# Side-chain changes in a nanobody designed against RraB

The target is ribonuclease E inhibitor RraB: MDWVGMFVPRNPFKKPAPFESLNEPDEDDLERLAELREQGSRLHLPHPVRGFLVFDAETPARHAAEQLRKEAYRCTIRAAQDGSWTVTAIMQVVPTPGAIQKLREQLEQISASYQGSYRGWDAPVVY

Starting nanobody, numbered sequentially along its chain: QVQLQESGGGLVQAGGSLRLSCAASGHTSNIKTTGWFRQAPGKEREFVGAIRIYSGRTSYADSVKDRFTISRDNAKNTVYLEMNNLKPEDTAVYYCAAGSMHFRDLEYPEDYAYWGQGTQVTVSS

Structure prediction before any mutation:
């Protein structure tokens, strides 16, 4: 049985949101999880999952990072050559589809609160 | 690191077709996404399309959708941009770019760490 054939039931922990299909698997999340597994990652173990947020200025990036640190993320902030500011938010998490969905929704909410954008997540292979 | 080399540019008549290649060398196992961008004289660089190397999923700018196709040959570490029904407004320098991280949206040039030198495409009427 391949990974993509295992559907997660509706997630009761999702934040209040519009009546869109927040419980449906996110194709980008599932693709990255499948790639990690194919690369030999042991998905039942914690991974240092990295989420990427981008802001137009330093001040909103610093505020978002401060809020993320209160939520137990480690954050680094970097100025990019194009004048944007990148926050990398890192958390040790067992990368189930539900856990990744929760992390993504939280990062989307926090980035939007400071007029930034969520650009995705990644993680290294864990053997 | 990664080196990218475009090829296949040239002069073509309007309505014609052209296929660009982007060959990758070096640490190619780090490449997650290959994108195509273009820049016409006096204009800013714009997104054309991209392919996710693992899945083969593609996305395209609206202006080229249904005319351009991106494909890959993983054995050759090469990505292709097949351009059909070319128009004079497609005239530009075409760049391939590679990203080493999983980003949700593929249209942002700042998310690509590696860039080719570009290849000129000129579409005449």
């Amino acid at each position: 049985m391949d990974w993509v054939g295992m559907f997660v039931p509706r997630n009761p922990f999702k934040k209040p949101a519009p009546f869109e299909s927040l419980n449906e698997p996110d194709e980008d999340d599932l693709e990255r999880l499948a790639e990690l597994r194919e690369q030999g990652s042991r998905l039942h173990l914690p991974h240092p999952v990295r989420g990427f947020l981008v802001f137009d200025a330093e001040t909103p990036a610093r505020h978002a990072a401060e809020q993320l640190r209160k939520e137990a993320y480690r954050c680094t902030i970097r100025a990019a050559q194009d004048g944007s500011w990148t926050v990398t938010a890192i958390m040790q998490v067992v990368p189930t589809p539900g856990a990744i969905q929760k992390l993504r929704e939280q990062l989307e909410q926090i980035s939007a609160s400071y007029q930034g954008s969520y650009r995705g997540w990644d993680a290294p292979v864990v053997y | 690191q990664v080196q990218l080399q475009e090829s296949g540019g040239g002069l073509v008549q309007a309505g014609g077709s052209l296929r660009l290649s982007c060959a990758a060398s070096g640490h190619t196992s780090n490449i997650k996404t290959t994108g195509w961008f273009r820049q016409a004289p006096g204009k800013e660089r714009e997104f054309v399309g991209a392919i996710r190397i693992y899945s083969g999923r593609t996305s395209y700018a609206d202006s080229v959708k249904d005319r351009f196709t991106i494909s890959r040959d993983n054995a050759k570490n090469t990505v292709y941009l097949e351009m059909n029904n070319l128009k004079p407004e497609d005239t530009a320098v075409y760049y391939c770019a590679a990203g080493s991280m999983h980003f949700r949206d593929l249209e942002y040039p700042e998310d690509y760490a590696y860039w080719g030198q570009g290849t000129q495409v000129t579409v005449s009427s």

All structures here are computed, and every reported effect is a prediction rather than a measurement.

## CDR3 and its neighbours at the interface

Incorporating H102->D into the starting design is predicted to reduce affinity. The original histidine, in CDR3, rests against target R32 and D122 and has a backbone hydrogen bond with D122. With aspartate, the nanobody cannot be placed reliably on the target. The change removes a ring and brings negative charge toward target D122, and either could be unfavorable.

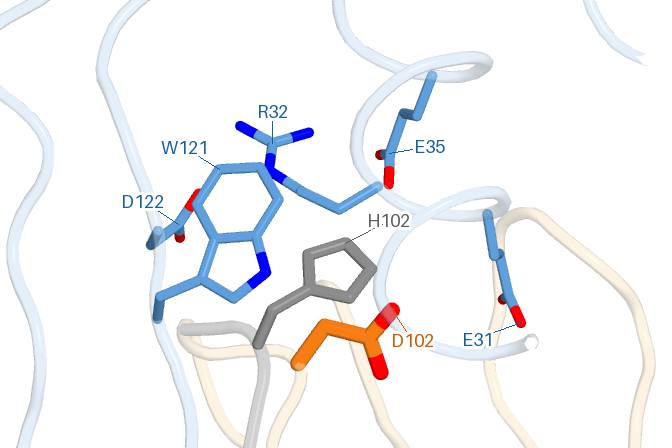
H102->D overlaid on the earlier design's pose near target E31, R32 and D122, with the old side chain gray, the new one orange and target residues blue. Dashes in these pictures mark polar contacts in a single prediction; a bond that most other predictions lack is treated as absent in the text.

H102->F is predicted to be highly beneficial for binding relative to the starting design. Phenylalanine keeps the histidine's contacts, including the backbone hydrogen bond, and extends its packing to target D28 and E31. Elsewhere, binder K32 settles against target R32 and binder R52 against target E31, while binder E110 loses its salt bridge to target R119. Charged side chains have nonpolar stems, and the larger, more hydrophobic ring probably covers these better. This variant becomes the running best.

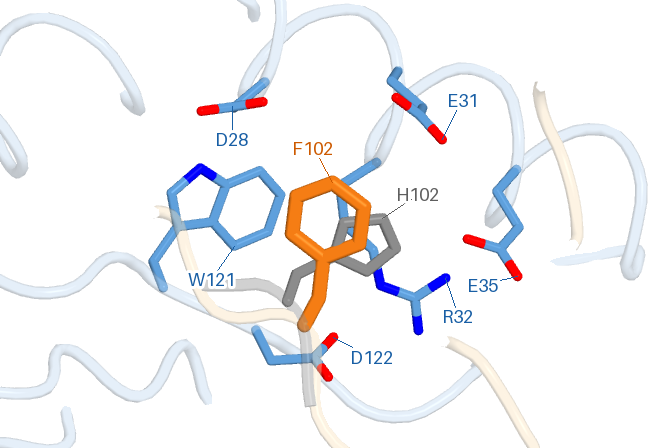
H102->F among target D28, E31, R32 and D122.

In terms of predicted binding, R52->L + R104->A + Y108->E is a large step backward from the running best. Binder R52, in CDR2, forms salt bridges with target D28 and E31. In CDR3, binder R104 pairs with target E108, lies against target Y118 and makes a backbone-to-backbone hydrogen bond with target R119, which binder Y108 also touches. The variant has no dependable binding pose. Losing positive charge against acidic partners is a plausible cause, but the three changes cannot be separated.

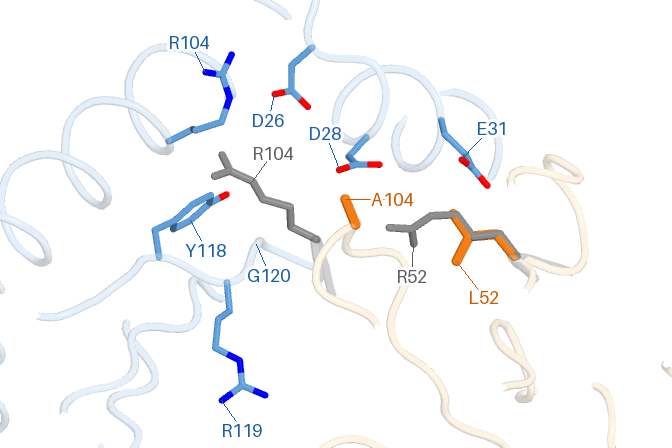
R52->L and R104->A overlaid on the earlier design's pose, near target D28, E31, Y118 and R119.

Incorporating K32->R + F103->I is expected to reduce affinity sharply. In CDR1, the new arginine remains near the like-charged target R32 but forms salt bridges with target E35 and D122. In CDR3, phenylalanine 103 lies against target F52, whereas isoleucine only grazes target R119. Binder E110 regains its salt bridge, but binder R52, M101 and F102 each lose some packing. The new ion pairs apparently cannot make up for the lost aromatic contact and looser fit, although neither change is tested alone.

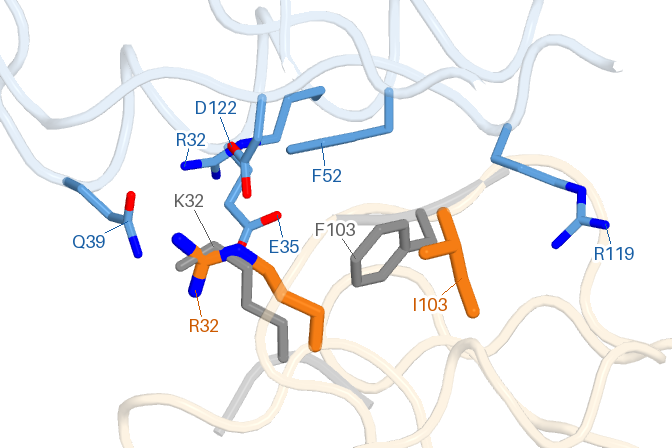
K32->R and F103->I with target R32, E35, F52, R119 and D122.

F102->T + E110->N is likely, by prediction, to be strongly detrimental to binding relative to the running best. No reliable complex emerges. Threonine is too small to span target D28, E31, R32 and D122 as the phenylalanine does, while the replaced CDR3 glutamate only leans on target A80. The missing ring is the more obvious suspect, though the asparagine may contribute.

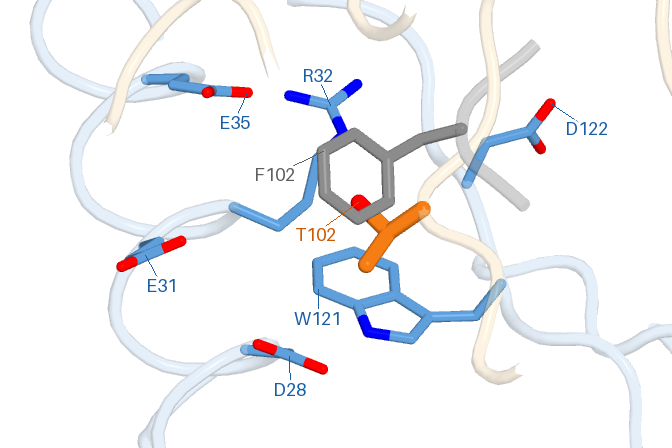
F102->T beside target D28, E31, R32 and D122.

## The target's acidic helix and strand surface

In terms of modelled binding, Y54->R + R57->K, both in CDR2, is a step backward from the running best. Arginine 54 trades the tyrosine's hydrogen bond to target E38 for a salt bridge and no longer touches target A34. Lysine 57 pairs only with target D28, whereas the original arginine also engages E27 and E31. Binder K32 and E110 gain salt bridges, and binder K32 and M101 lose packing. The pair adds positive charge against an acidic surface, so the outcome suggests that shape and reach matter as well as charge.

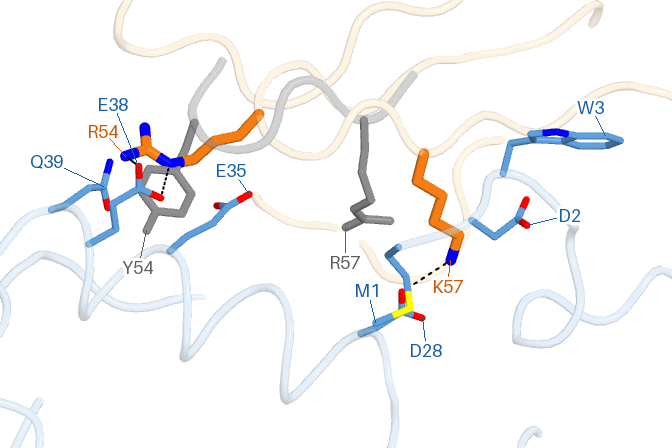
Y54->R and R57->K with target residues including D28, E35 and E38.

Incorporating M101->P is predicted to lower affinity greatly. This CDR3 methionine lies across R50 and F52 on the target's strands, whereas proline just brushes target D122. Its neighbours also rearrange: binder F102 leaves target D28, E31 and R32 for F52 and R119, and binder F103 moves against target R32. The constrained proline backbone appears to reshape the loop and displace F102.

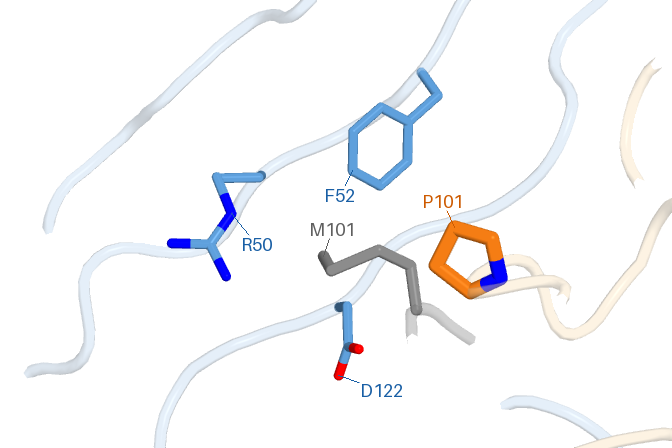
M101->P near target R50, F52 and D122.

M101->G is predicted to be detrimental to binding relative to the running best. Glycine also gives up the packing against target R50 and F52 and makes only marginal contact with D122. The penalty is smaller than for proline, and the neighbours show no comparable rearrangement. Together, these variants suggest that the methionine side chain contributes directly and that distorting the loop costs more still.

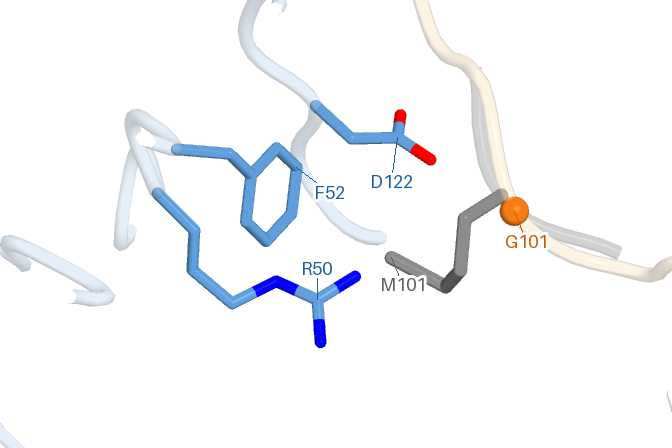
M101->G near target R50, F52 and D122.

For predicted binding, K32->I + R57->T + D111->G is a major step backward from the running best. The variant finds no convincing position on the target. Isoleucine removes a like-charge encounter with target R32, which might be expected to help. However, threonine cannot form the salt bridges of binder R57 with target E27, D28 and E31, and glycine removes the one between CDR3 residue D111 and target R119. The individual costs are unresolved.

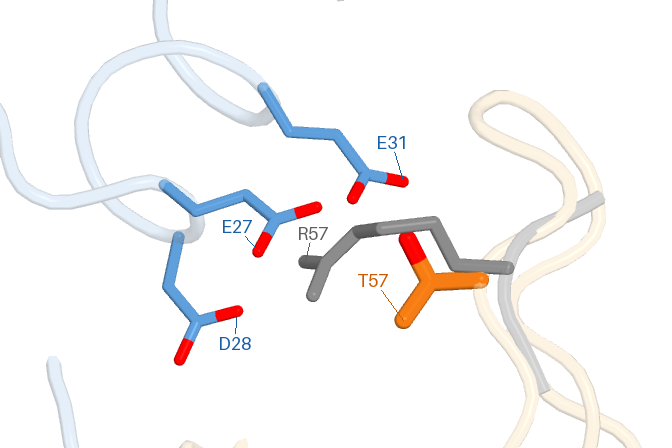
R57->T overlaid on the earlier design's pose, beside target E27, D28 and E31.

Incorporating R57->L + Y108->A is expected to weaken affinity severely, and the pose is again uncertain. Leucine offers only a nonpolar surface to the carboxylates of target E27, D28 and E31. Alanine lacks the ring that binder Y108 sets against target R119. Either loss, or both, could be responsible.

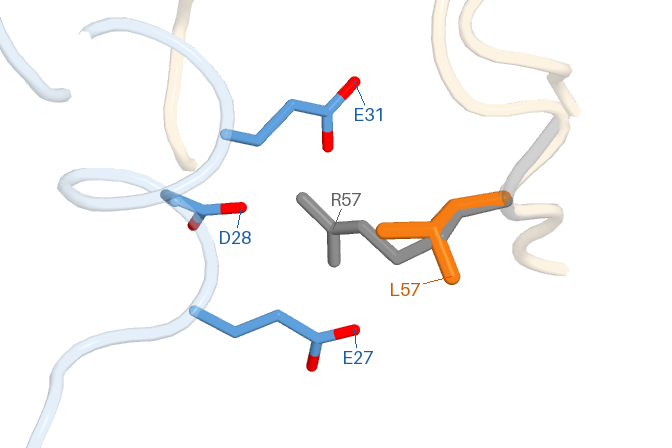
R57->L overlaid on the earlier design's pose, beside target E27, D28 and E31.

R57->Q alone is predicted to be very detrimental to binding relative to the running best. Glutamine is polar but shorter and uncharged, so the salt bridges disappear and it only skims target D28 and E31. This variant isolates position 57. It supports the inference that the acidic cluster needs a long cationic side chain, with arginine's broad guanidinium group able to engage several carboxylates at once.

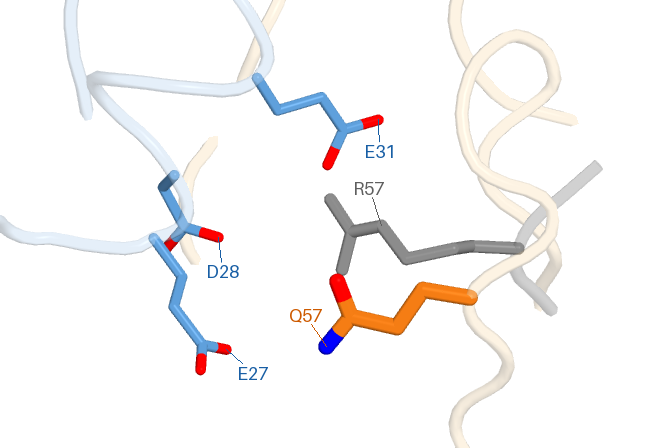
R57->Q facing target E27, D28 and E31.

## The CDR2 tip and the CDR3 flanks

In terms of predicted binding, Y54->W + D111->E is an improvement over the running best. Tryptophan keeps the tyrosine's packing along target A34, E35 and E38 and its hydrogen bond to E38, and also reaches E31. Glutamate 111 preserves the salt bridge to target R119 with a longer side chain. Broader coverage of the helix or a better-placed ion pair could explain the gain. Both changes are carried forward in the new running best.

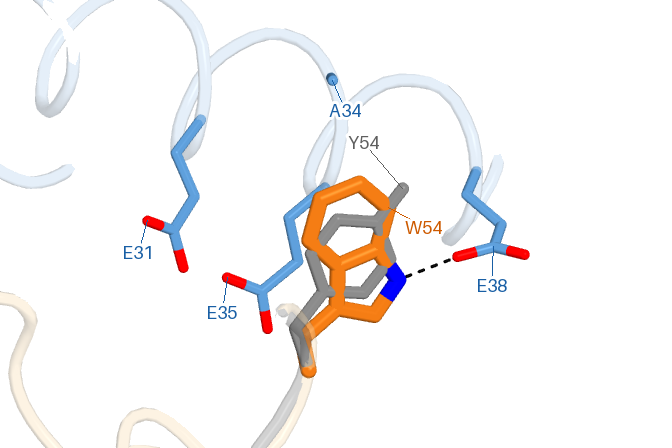
Y54->W alongside target E31, A34, E35 and E38.

Incorporating K32->Q + F102->Q is predicted to cut affinity substantially, and leaves no trustworthy pose. Glutamine 32 removes the positive charge near target R32, while glutamine 102 replaces the ring seated among target D28, E31, R32 and D122. Although not isolated here, the loss of that ring fits the results with aspartate and threonine at the same position.

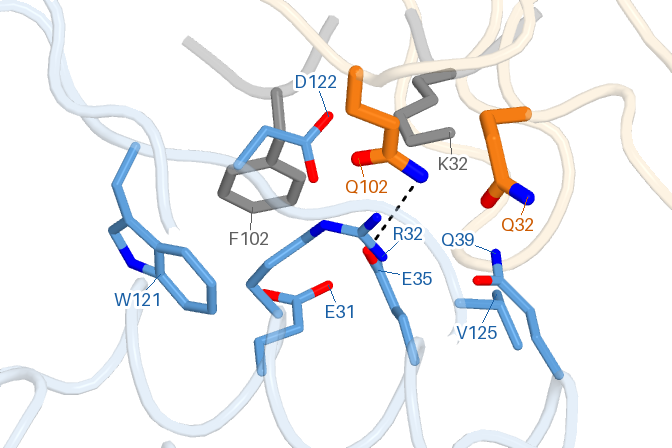
K32->Q and F102->Q near target E31, R32, E35 and D122.

W54->F is likely to be about neutral for predicted binding relative to the running best. Phenylalanine still lies along target A34, E35 and E38, but loses the contact with E31 and the hydrogen bond to E38. Neither therefore seems essential, and aromatic packing on the helix may be the main contribution of this position. The running best keeps tryptophan.

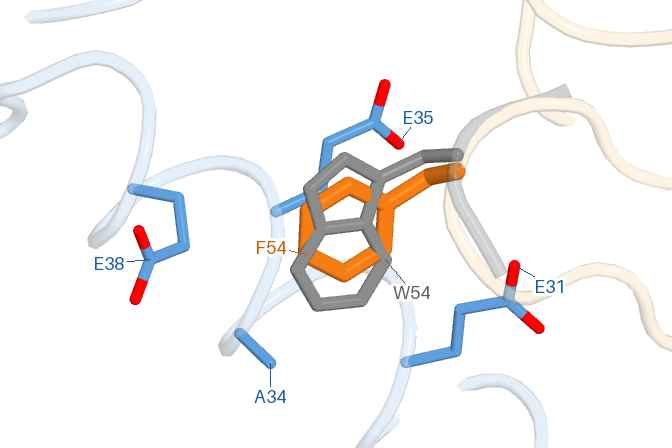
W54->F alongside target E31, A34, E35 and E38.

In terms of computed binding, S55->H is a step backward from the running best. This CDR2 serine touches target E31 and hydrogen-bonds to it. Histidine still touches E31 but bonds to target E38 instead, and binder W54 loses its E31 contact. Because the preceding variant gives up that same contact at little cost, the lost serine hydrogen bond or the added bulk is the more probable explanation.

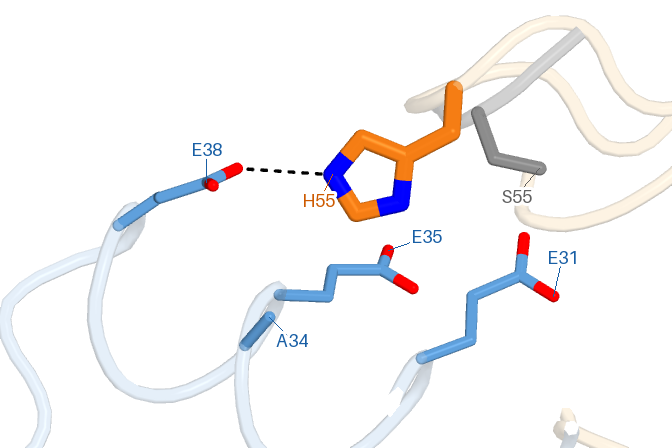
S55->H near target E31, A34, E35 and E38.

Incorporating S29->F + G99->Q + E110->T is predicted to boost affinity. Position 29 in CDR1 and position 99 in CDR3 make no consistent contact with the target before or after, so contacts cannot explain any part they play. Threonine 110 removes a negative charge beside target D82 and nestles against both A80 and D82. Relief of repulsion is plausible, but is not isolated from the other changes. All three enter the running best.

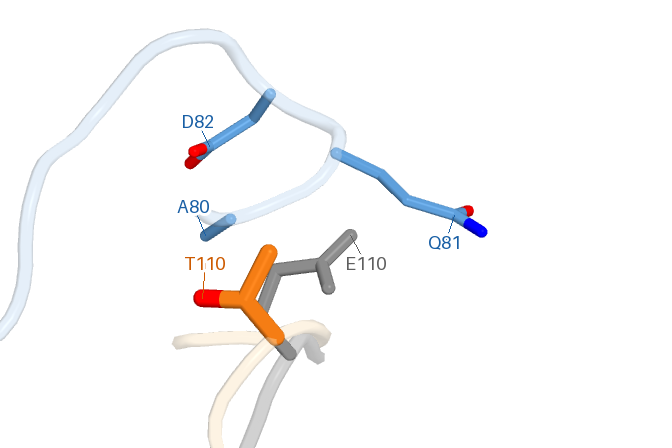
E110->T beside target A80, Q81 and D82.

W54->F + M101->P + P109->A is expected to be strongly detrimental to binding relative to the running best. Phenylalanine 54 again loses the target E31 contact and E38 hydrogen bond. Proline 101 touches target F52 but gives up the methionine's contacts with R50 and D122, and CDR3 position 109 has no regular target contact in either form. New packing of binder K32 on target E35 and binder F103 on target R119 does not compensate. The earlier single changes point to proline 101 as the probable main cause.

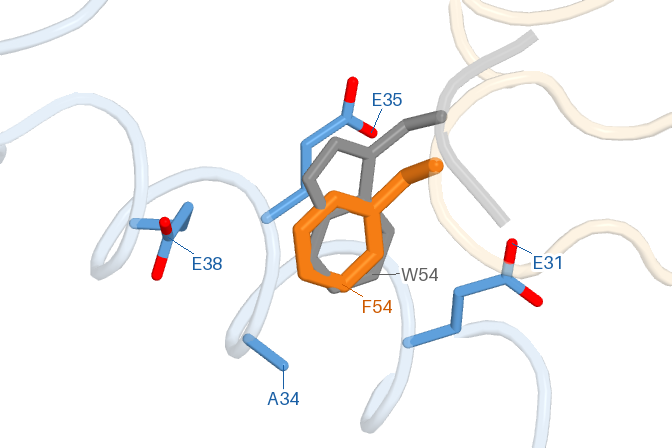
W54->F beside target E31, A34, E35 and E38.

## The complete interface

The best design overall carries S29->F + Y54->W + G99->Q + H102->F + E110->T + D111->E. Its interface is modelled with confidence, and it is predicted to bind far better than the starting nanobody.

Its sequence is: QVQLQESGGGLVQAGGSLRLSCAASGHTFNIKTTGWFRQAPGKEREFVGAIRIWSGRTSYADSVKDRFTISRDNAKNTVYLEMNNLKPEDTAVYYCAAQSMFFRDLEYPTEYAYWGQGTQVTVSS

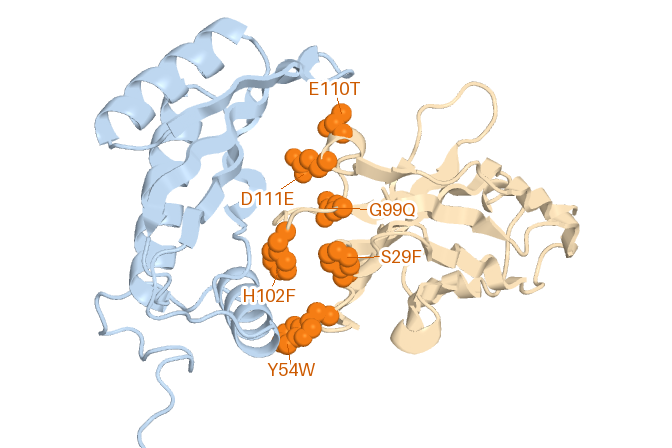
The whole final complex, with the target pale blue, the binder pale orange and side chains that differ from the start as orange spheres.

## What RraB wants from a binder

The predictions favor a binder that combines nonpolar packing in CDR3 with well-placed positive charge in CDR2. The clearest preferences, each supported by a change made alone, are phenylalanine at 102 among target D28, E31, R32 and D122, arginine at 57 against target E27, D28 and E31, and methionine at 101 across target R50 and F52. Along the target helix, they also favor an aromatic ring at 54, where tryptophan and phenylalanine perform similarly, and the small hydrogen-bonding serine at 55.

Evidence from combined changes is less direct. It supports keeping binder R52 against target D28 and E31, binder F103 against target F52, and binder R104 near target E108 and Y118. It also favors binder Y108 and an acidic residue at 111 beside target R119, and a neutral threonine at 110 near target D82.

The predictions argue against acidic or nonaromatic polar residues at 102, uncharged residues at 57, proline or glycine at 101, and histidine at 55. Variants that gain salt bridges while losing packing also fare worse, so added charge appears to be a poor substitute for a close fit.